Designing a minibinder for a YgiT-type zinc finger protein

The binder is modelled against a surface formed by a helix, a strand and nearby loops of a YgiT-type zinc finger domain-containing protein from Paenibacillaceae. All structures and binding effects here are computed, and only experiments could confirm them.

Target: MANKGGRPQSDNPRTFSLPEIRLTREEKRMIQMKAQLHNGGNVSAYIRDLAINDNRTPKPVETCSCGSESLHIVNEDQHLLLDVAGTDRSLTLKGVPRSQCKDCGQIMGDFLLDVQIESVIDEEMLWRLNHRQPIPDEMEFDELLSVTH

Starting binder: SIHDYLVELKEIAEEFGEDLKEVAELLEQTIEAMDEGDVERTIEKLEQALAVVNEKIARLLANPNMTEYDAEMLEFLKYLKQFIRVLIFRLRQ

Here is the predicted structure of the unmutated complex.
């Protein structure tokens, strides 16, 4: 890595970004004050820590396709077909939170969550393969939320 | 919506110019098939796009001297790969 002077580059550098978040004046002031109180004024770290450590229960979607607004979260197992180093492998991901309609019983999918799940699992399984770790047949969804490398 | 996400992914692929031109074209053809309600052609174009994406990922991973541009392209292609795989699975339901 090129040495640019000043702060040394960390072992896990932050090279990715999310879209700009627009704020009202009051929102900015309150966030800056809370970052001062909790993170020594480092607004970026404050926001990242809150988001990463968010333990709130998932919220169901507001409306079922049947028209009902009576929904809850259920934990469902999901069968995944992964591409690990060019070979298809099966993995069961246990306990994925999904919205279920209480009136018709439909369990609704979440397309973007599914894409994110497969992306994280693909990277984790490749890491395990490269570090001579076992590739499991089953994994808990909550394990994905805590995976770091 | 899935349609809007595909348009956005096509536009990102277009930002990589000639390197991902074939990917962008296949995504456009996918969007056209979806707009026409032609599920079989949608899957066909997605499978073609997936094959090209996998080939490009393999070539990038074989490059010991990746630039920052190459790393950005690889990250996008990895995301696109999973997006396409999930979409094909959903369409076959």

This 93-residue design, the first lead, has no reliably predicted position on the target. Every mutation is in the binder.

1. Q: Tyr5 (helix 1) and Lys81 (helix 4) have no established contacts. Is a variant with arginine in place of both predicted to bind more tightly than the current lead? A: No; predicted binding is weaker. Neither design docks convincingly, so contacts offer no explanation.

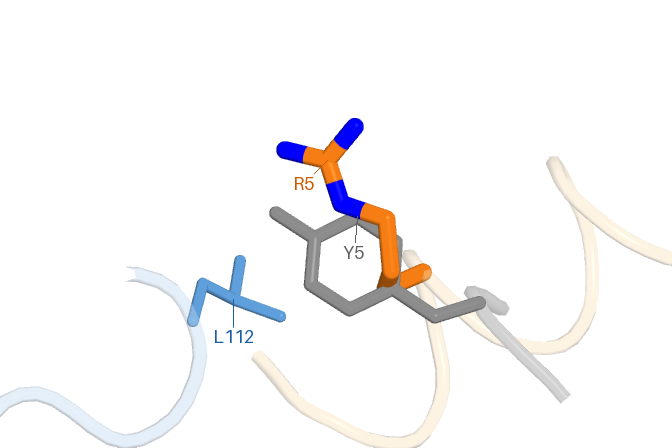
Arginine in place of Tyr5 near target Leu112, with the old side chain gray, the new orange and the target blue. In every panel, a dashed line is a polar contact in that particular model; the text counts only contacts that most of the models share.

2. Q: Thr30 (helix 2) and Arg90 (helix 4) also lack known partners. Do isoleucine in place of Thr30 and tryptophan in place of Arg90 improve predicted binding? A: Yes, greatly, and this becomes the lead. Trp90 lies against target Gly109, Asp110 and Phe111 and hydrogen-bonds to Asp114. Its broad ring and polar NH plausibly anchor the binder. Ile30 makes no lasting contact but could help the fold.

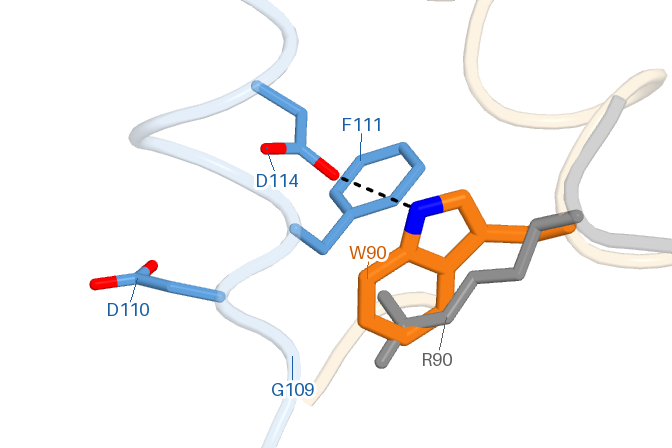
Tryptophan in place of Arg90, with target Gly109, Asp110, Phe111 and Asp114.

3. Q: On helix 4, Phe83 touches target Phe111 and Val115, and Leu87 touches Phe111. With isoleucine in place of Phe83 and phenylalanine in place of Leu87, does the modelled hold change? A: Yes, it loosens. Both positions keep their partners, but binder Tyr79 leaves Val115. Shape may matter here as well as hydrophobicity.

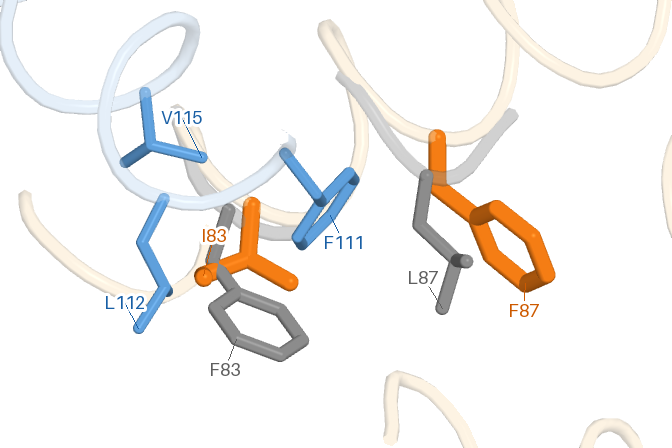
Isoleucine at 83 and phenylalanine at 87, with target Phe111, Leu112 and Val115.

4. Q: Val7 (helix 1), Leu80 and Phe89 (helix 4) have no steady target partners. Which way would glutamate, alanine and arginine in their respective places move predicted binding? A: Upward; the new lead keeps all three. Only Arg89 engages the target, forming salt bridges with Asp114 and Glu118. Binder Tyr5 gains Phe111 and Gln82 hydrogen-bonds to Asp122, while Arg85 loses its Glu118 bridge. Charge pairing may help, though no mutation is isolated.

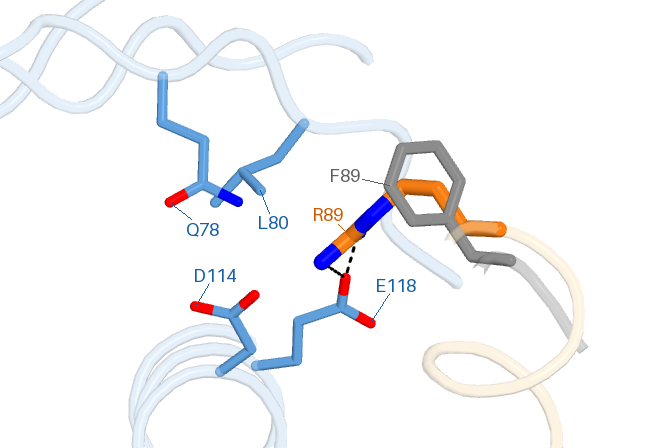
Arginine in place of Phe89, with target Gln78, Leu80, Asp114 and Glu118.

5. Q: Tyr5 rests on target Phe111 and Leu112, and Lys81 forms a salt bridge with target Asp83. Do histidine in place of Tyr5 and arginine in place of Lys81 gain or lose predicted affinity? A: They lose it. His5 retains only Leu112, and Arg81 disengages. Binder Arg85 trades a hydrogen bond to the target's Leu81 backbone for a bridge to Asp122. Which change costs most is unclear.

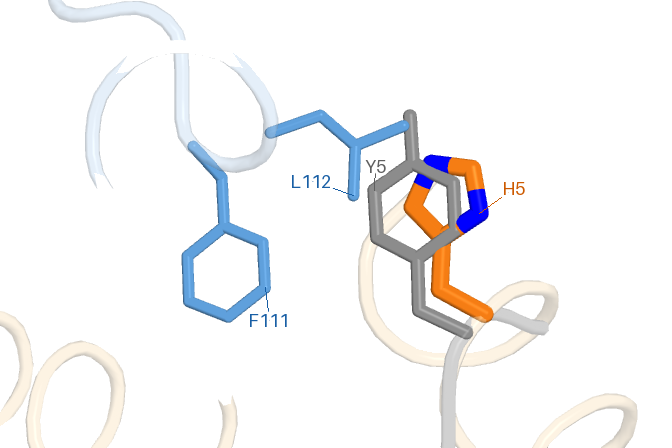
Histidine in place of Tyr5, with target Phe111 and Leu112.

6. Q: Phe83 touches target Phe111 and Val115; Trp90 covers Gly109 through Phe111 and bonds to Asp114. Do valine in place of Phe83 and aspartate in place of Trp90 tighten predicted binding? A: No; it is far weaker. Val83 keeps both partners, but Asp90 gives up the ring's packing and sits near negative Asp114, probably repelling it. Binder Glu75 also leaves target Phe16.

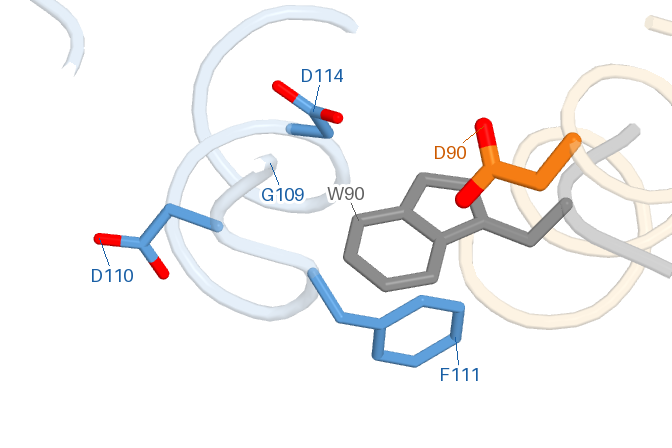
Aspartate in place of Trp90, with target Gly109, Asp110, Phe111 and Asp114.

7. Q: Tyr5 and Phe83 share target Phe111, and touch Leu112 and Val115 respectively. Do glycine in place of Tyr5 and methionine in place of Phe83 improve predicted binding? A: No, they make it much worse. Met83 keeps both partners, Gly5 has none, and binder Glu75 again leaves Phe16. Glycine may destabilize helix 1, and flexible methionine may fit less snugly.

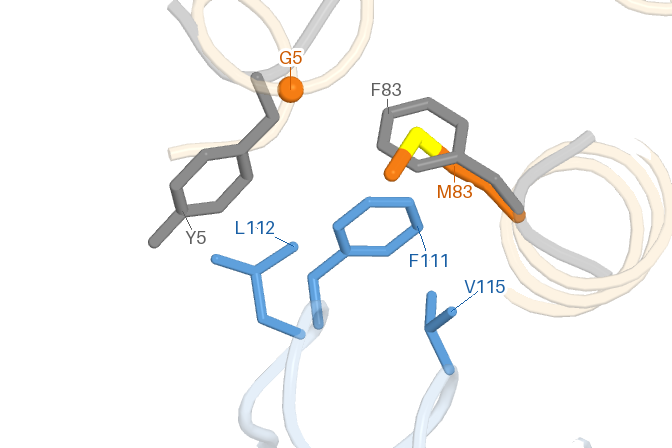
Methionine at 83 and glycine at 5, with target Phe111, Leu112 and Val115.

8. Q: On helix 4, Phe76 has no steady target contact, while Gln82 touches Ser119 and hydrogen-bonds to Asp122. With leucine in place of Phe76 and histidine in place of Gln82, does the modelled hold change? A: Yes, it improves, giving a new lead. His82 lies across Glu118, Ser119 and Asp122, a polar patch that may suit its ring. Binder Arg85 regains its Glu118 bridge as Lys81 loses its bridge to Asp83. Leu76 could contribute indirectly.

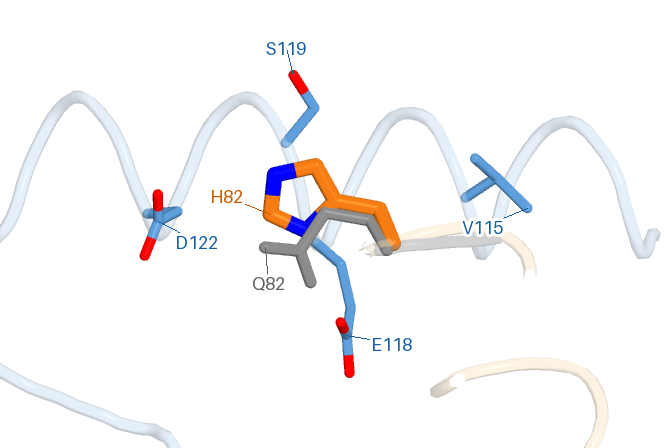
Histidine in place of Gln82, with target Val115, Glu118, Ser119 and Asp122.

9. Q: His82 spans target Glu118, Ser119 and Asp122; Trp90 meets Gly109 through Phe111 and Asp114. Which way would glutamine in place of His82 and arginine in place of Trp90 move predicted binding? A: Sharply downward. Gln82 still reaches all three partners, whereas Arg90 keeps only Phe111. Since earlier leads carry Gln82, losing tryptophan is the likelier main cause.

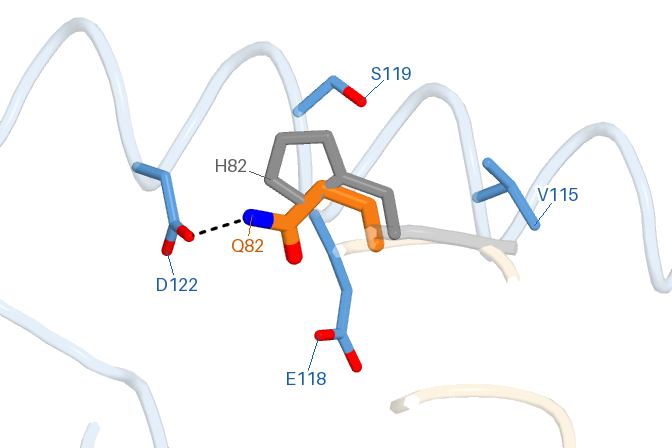
Glutamine in place of His82, with target Val115, Glu118, Ser119 and Asp122.

10. Q: One turn from His82 and its polar patch, Val86 nestles among target Phe111, Asp114, Val115 and Glu118. Do arginine in place of His82 and aspartate in place of Val86 gain or lose predicted affinity? A: They lose a great deal, and the binder no longer docks reliably. Burying a negative charge beside two acidic residues is a likely cause, though arginine may contribute.

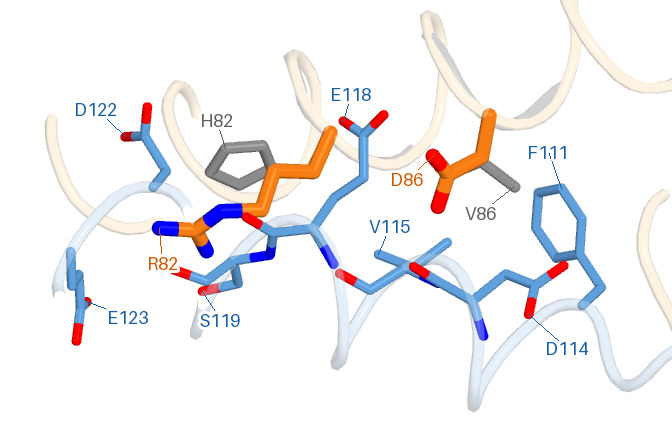
Arginine at 82 and aspartate at 86, overlaid on the earlier design's pose, with target Phe111, Asp114, Val115, Glu118, Ser119, Asp122 and Glu123.

11. Q: Phe83 now touches only target Phe111; Val86 also meets Asp114, Val115 and Glu118. Do tyrosine in place of Phe83 and isoleucine in place of Val86 tighten predicted binding? A: No; it weakens. Tyr83 adds Val115, and binder His82 and Arg85 gain interactions with Glu118, but Ile86 loses Glu118 and Tyr5 loses Phe111. The extra bulk may crowd the interface.

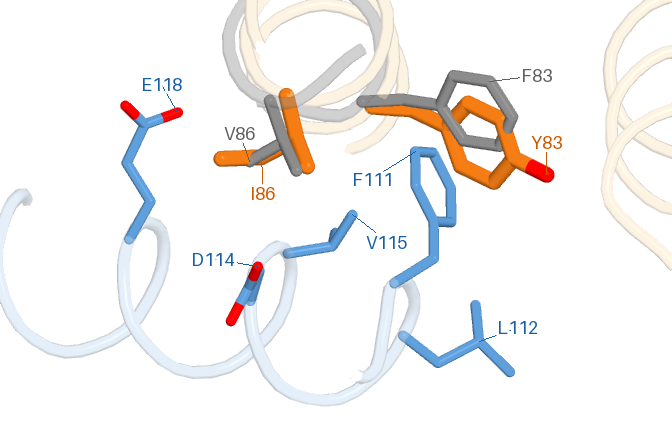
Isoleucine at 86 and tyrosine at 83, with target Phe111, Leu112, Asp114, Val115 and Glu118.

12. Q: Lys81 grazes target Asp122, and Arg89 bridges to Glu118. Does tyrosine in place of both improve predicted binding? A: No, it is roughly neutral, so the lead stays. Tyr81 brushes target Asp83, and Tyr89 disengages. Binder His82 gains a hydrogen bond to Glu118 and Arg85 packs against it, perhaps offsetting the lost bridge.

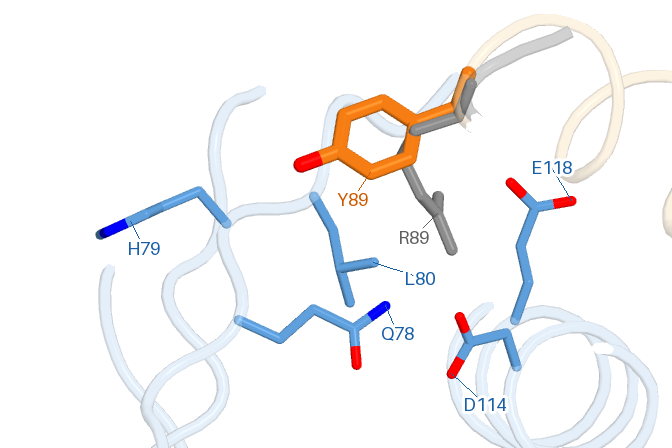
Tyrosine in place of Arg89, with target Gln78, His79, Leu80, Asp114 and Glu118.

13. Q: Tyr5 touches target Phe111 and Leu112; His82 touches Glu118, Ser119 and Asp122. With leucine in place of Tyr5 and alanine in place of His82, does the modelled hold change? A: Not really, and the lead stands. Leu5 loses Leu112 and Ala82 loses Asp122, but new salt bridges may compensate: binder Lys78 to target Glu123, and binder Lys81 to target Asp83.

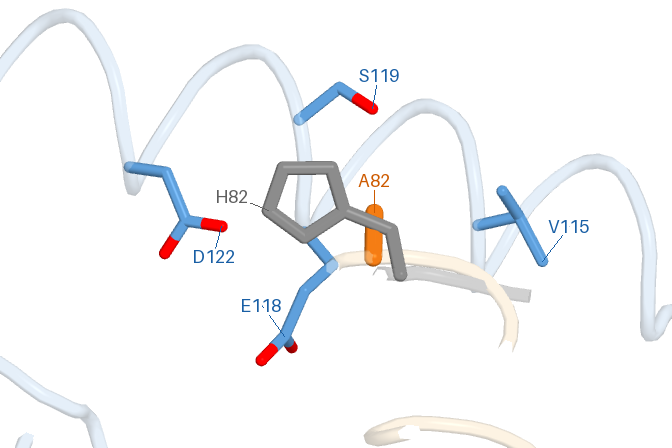
Alanine in place of His82, with target Val115, Glu118, Ser119 and Asp122.

14. Q: Tyr5, Phe83 and Val86 all touch target Phe111. Which way would phenylalanine, arginine and isoleucine in their respective places move predicted binding? A: Steeply downward, with no dependable docking left. Charge and crowding around Phe111 may combine, but individual effects cannot be separated.

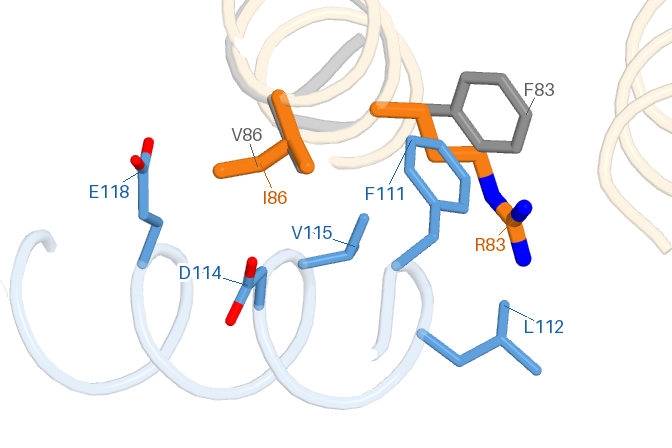
Isoleucine at 86 and arginine at 83, with target Phe111, Leu112, Asp114, Val115 and Glu118.

15. Q: Tyr5 touches target Phe111 and Leu112, while Lys21 (helix 2) has no steady target partner. Do asparagine in place of Tyr5 and glutamate in place of Lys21 gain or lose predicted affinity? A: Neither, so the lead remains. Asn5 keeps only Leu112, and Glu21 stays unengaged. Position 5 apparently can manage without a ring or the Phe111 contact.

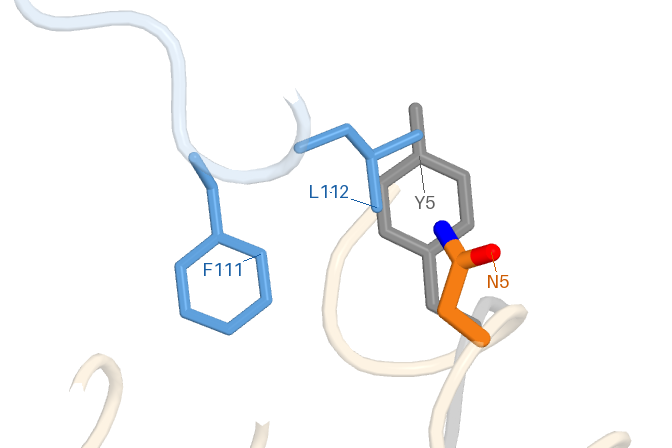
Asparagine in place of Tyr5, with target Phe111 and Leu112.

16. Q: Phe83 and Leu87 both rest on target Phe111. Do arginine in place of Phe83 and phenylalanine in place of Leu87 tighten predicted binding? A: No; it is weaker. Both still touch Phe111, and Arg83 adds Val115. The contacts alone don't explain the decline; charge or bulk may fit this nonpolar patch poorly.

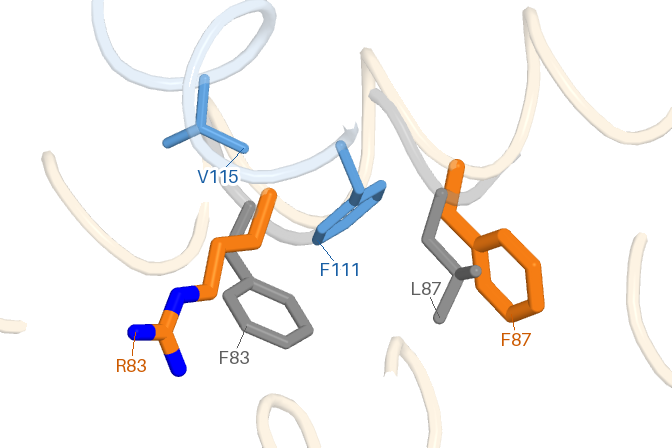
Arginine at 83 and phenylalanine at 87, with target Phe111 and Val115.

The best design is variant 8, which also carries the mutations of variants 2 and 4. It docks with confidence and is predicted to bind far better than the start.

Final binder: SIHDYLEELKEIAEEFGEDLKEVAELLEQIIEAMDEGDVERTIEKLEQALAVVNEKIARLLANPNMTEYDAEMLELLKYAKHFIRVLIRWLRQ

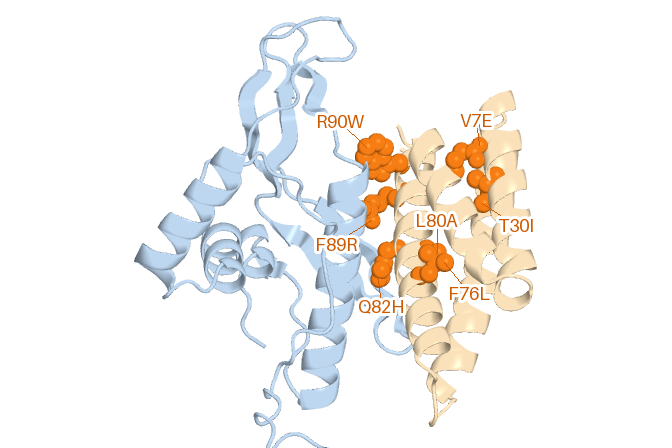
The final complex, with the target pale blue, the binder pale orange and side chains that differ from the start as orange spheres.

The predictions favor a binder whose helix 4 covers target Phe111 and Val115 with close-fitting nonpolar side chains: Phe83, Val86 and Leu87, supported by Tyr79 and by Ile2 and Tyr5 from helix 1. They favor tryptophan at 90, packing on the target's Gly109 to Phe111 stretch and hydrogen-bonding to Asp114. Binder His82, Arg85 and Arg89 complement the acidic edge around target Glu118 and Asp122, although positions 82 and 89, like 5, tolerate some replacements. The predictions disfavor aspartate at 86 or 90, glycine at 5, and every tested replacement of Phe83, Val86, Leu87 or Trp90, with the caveat that each comes alongside other mutations.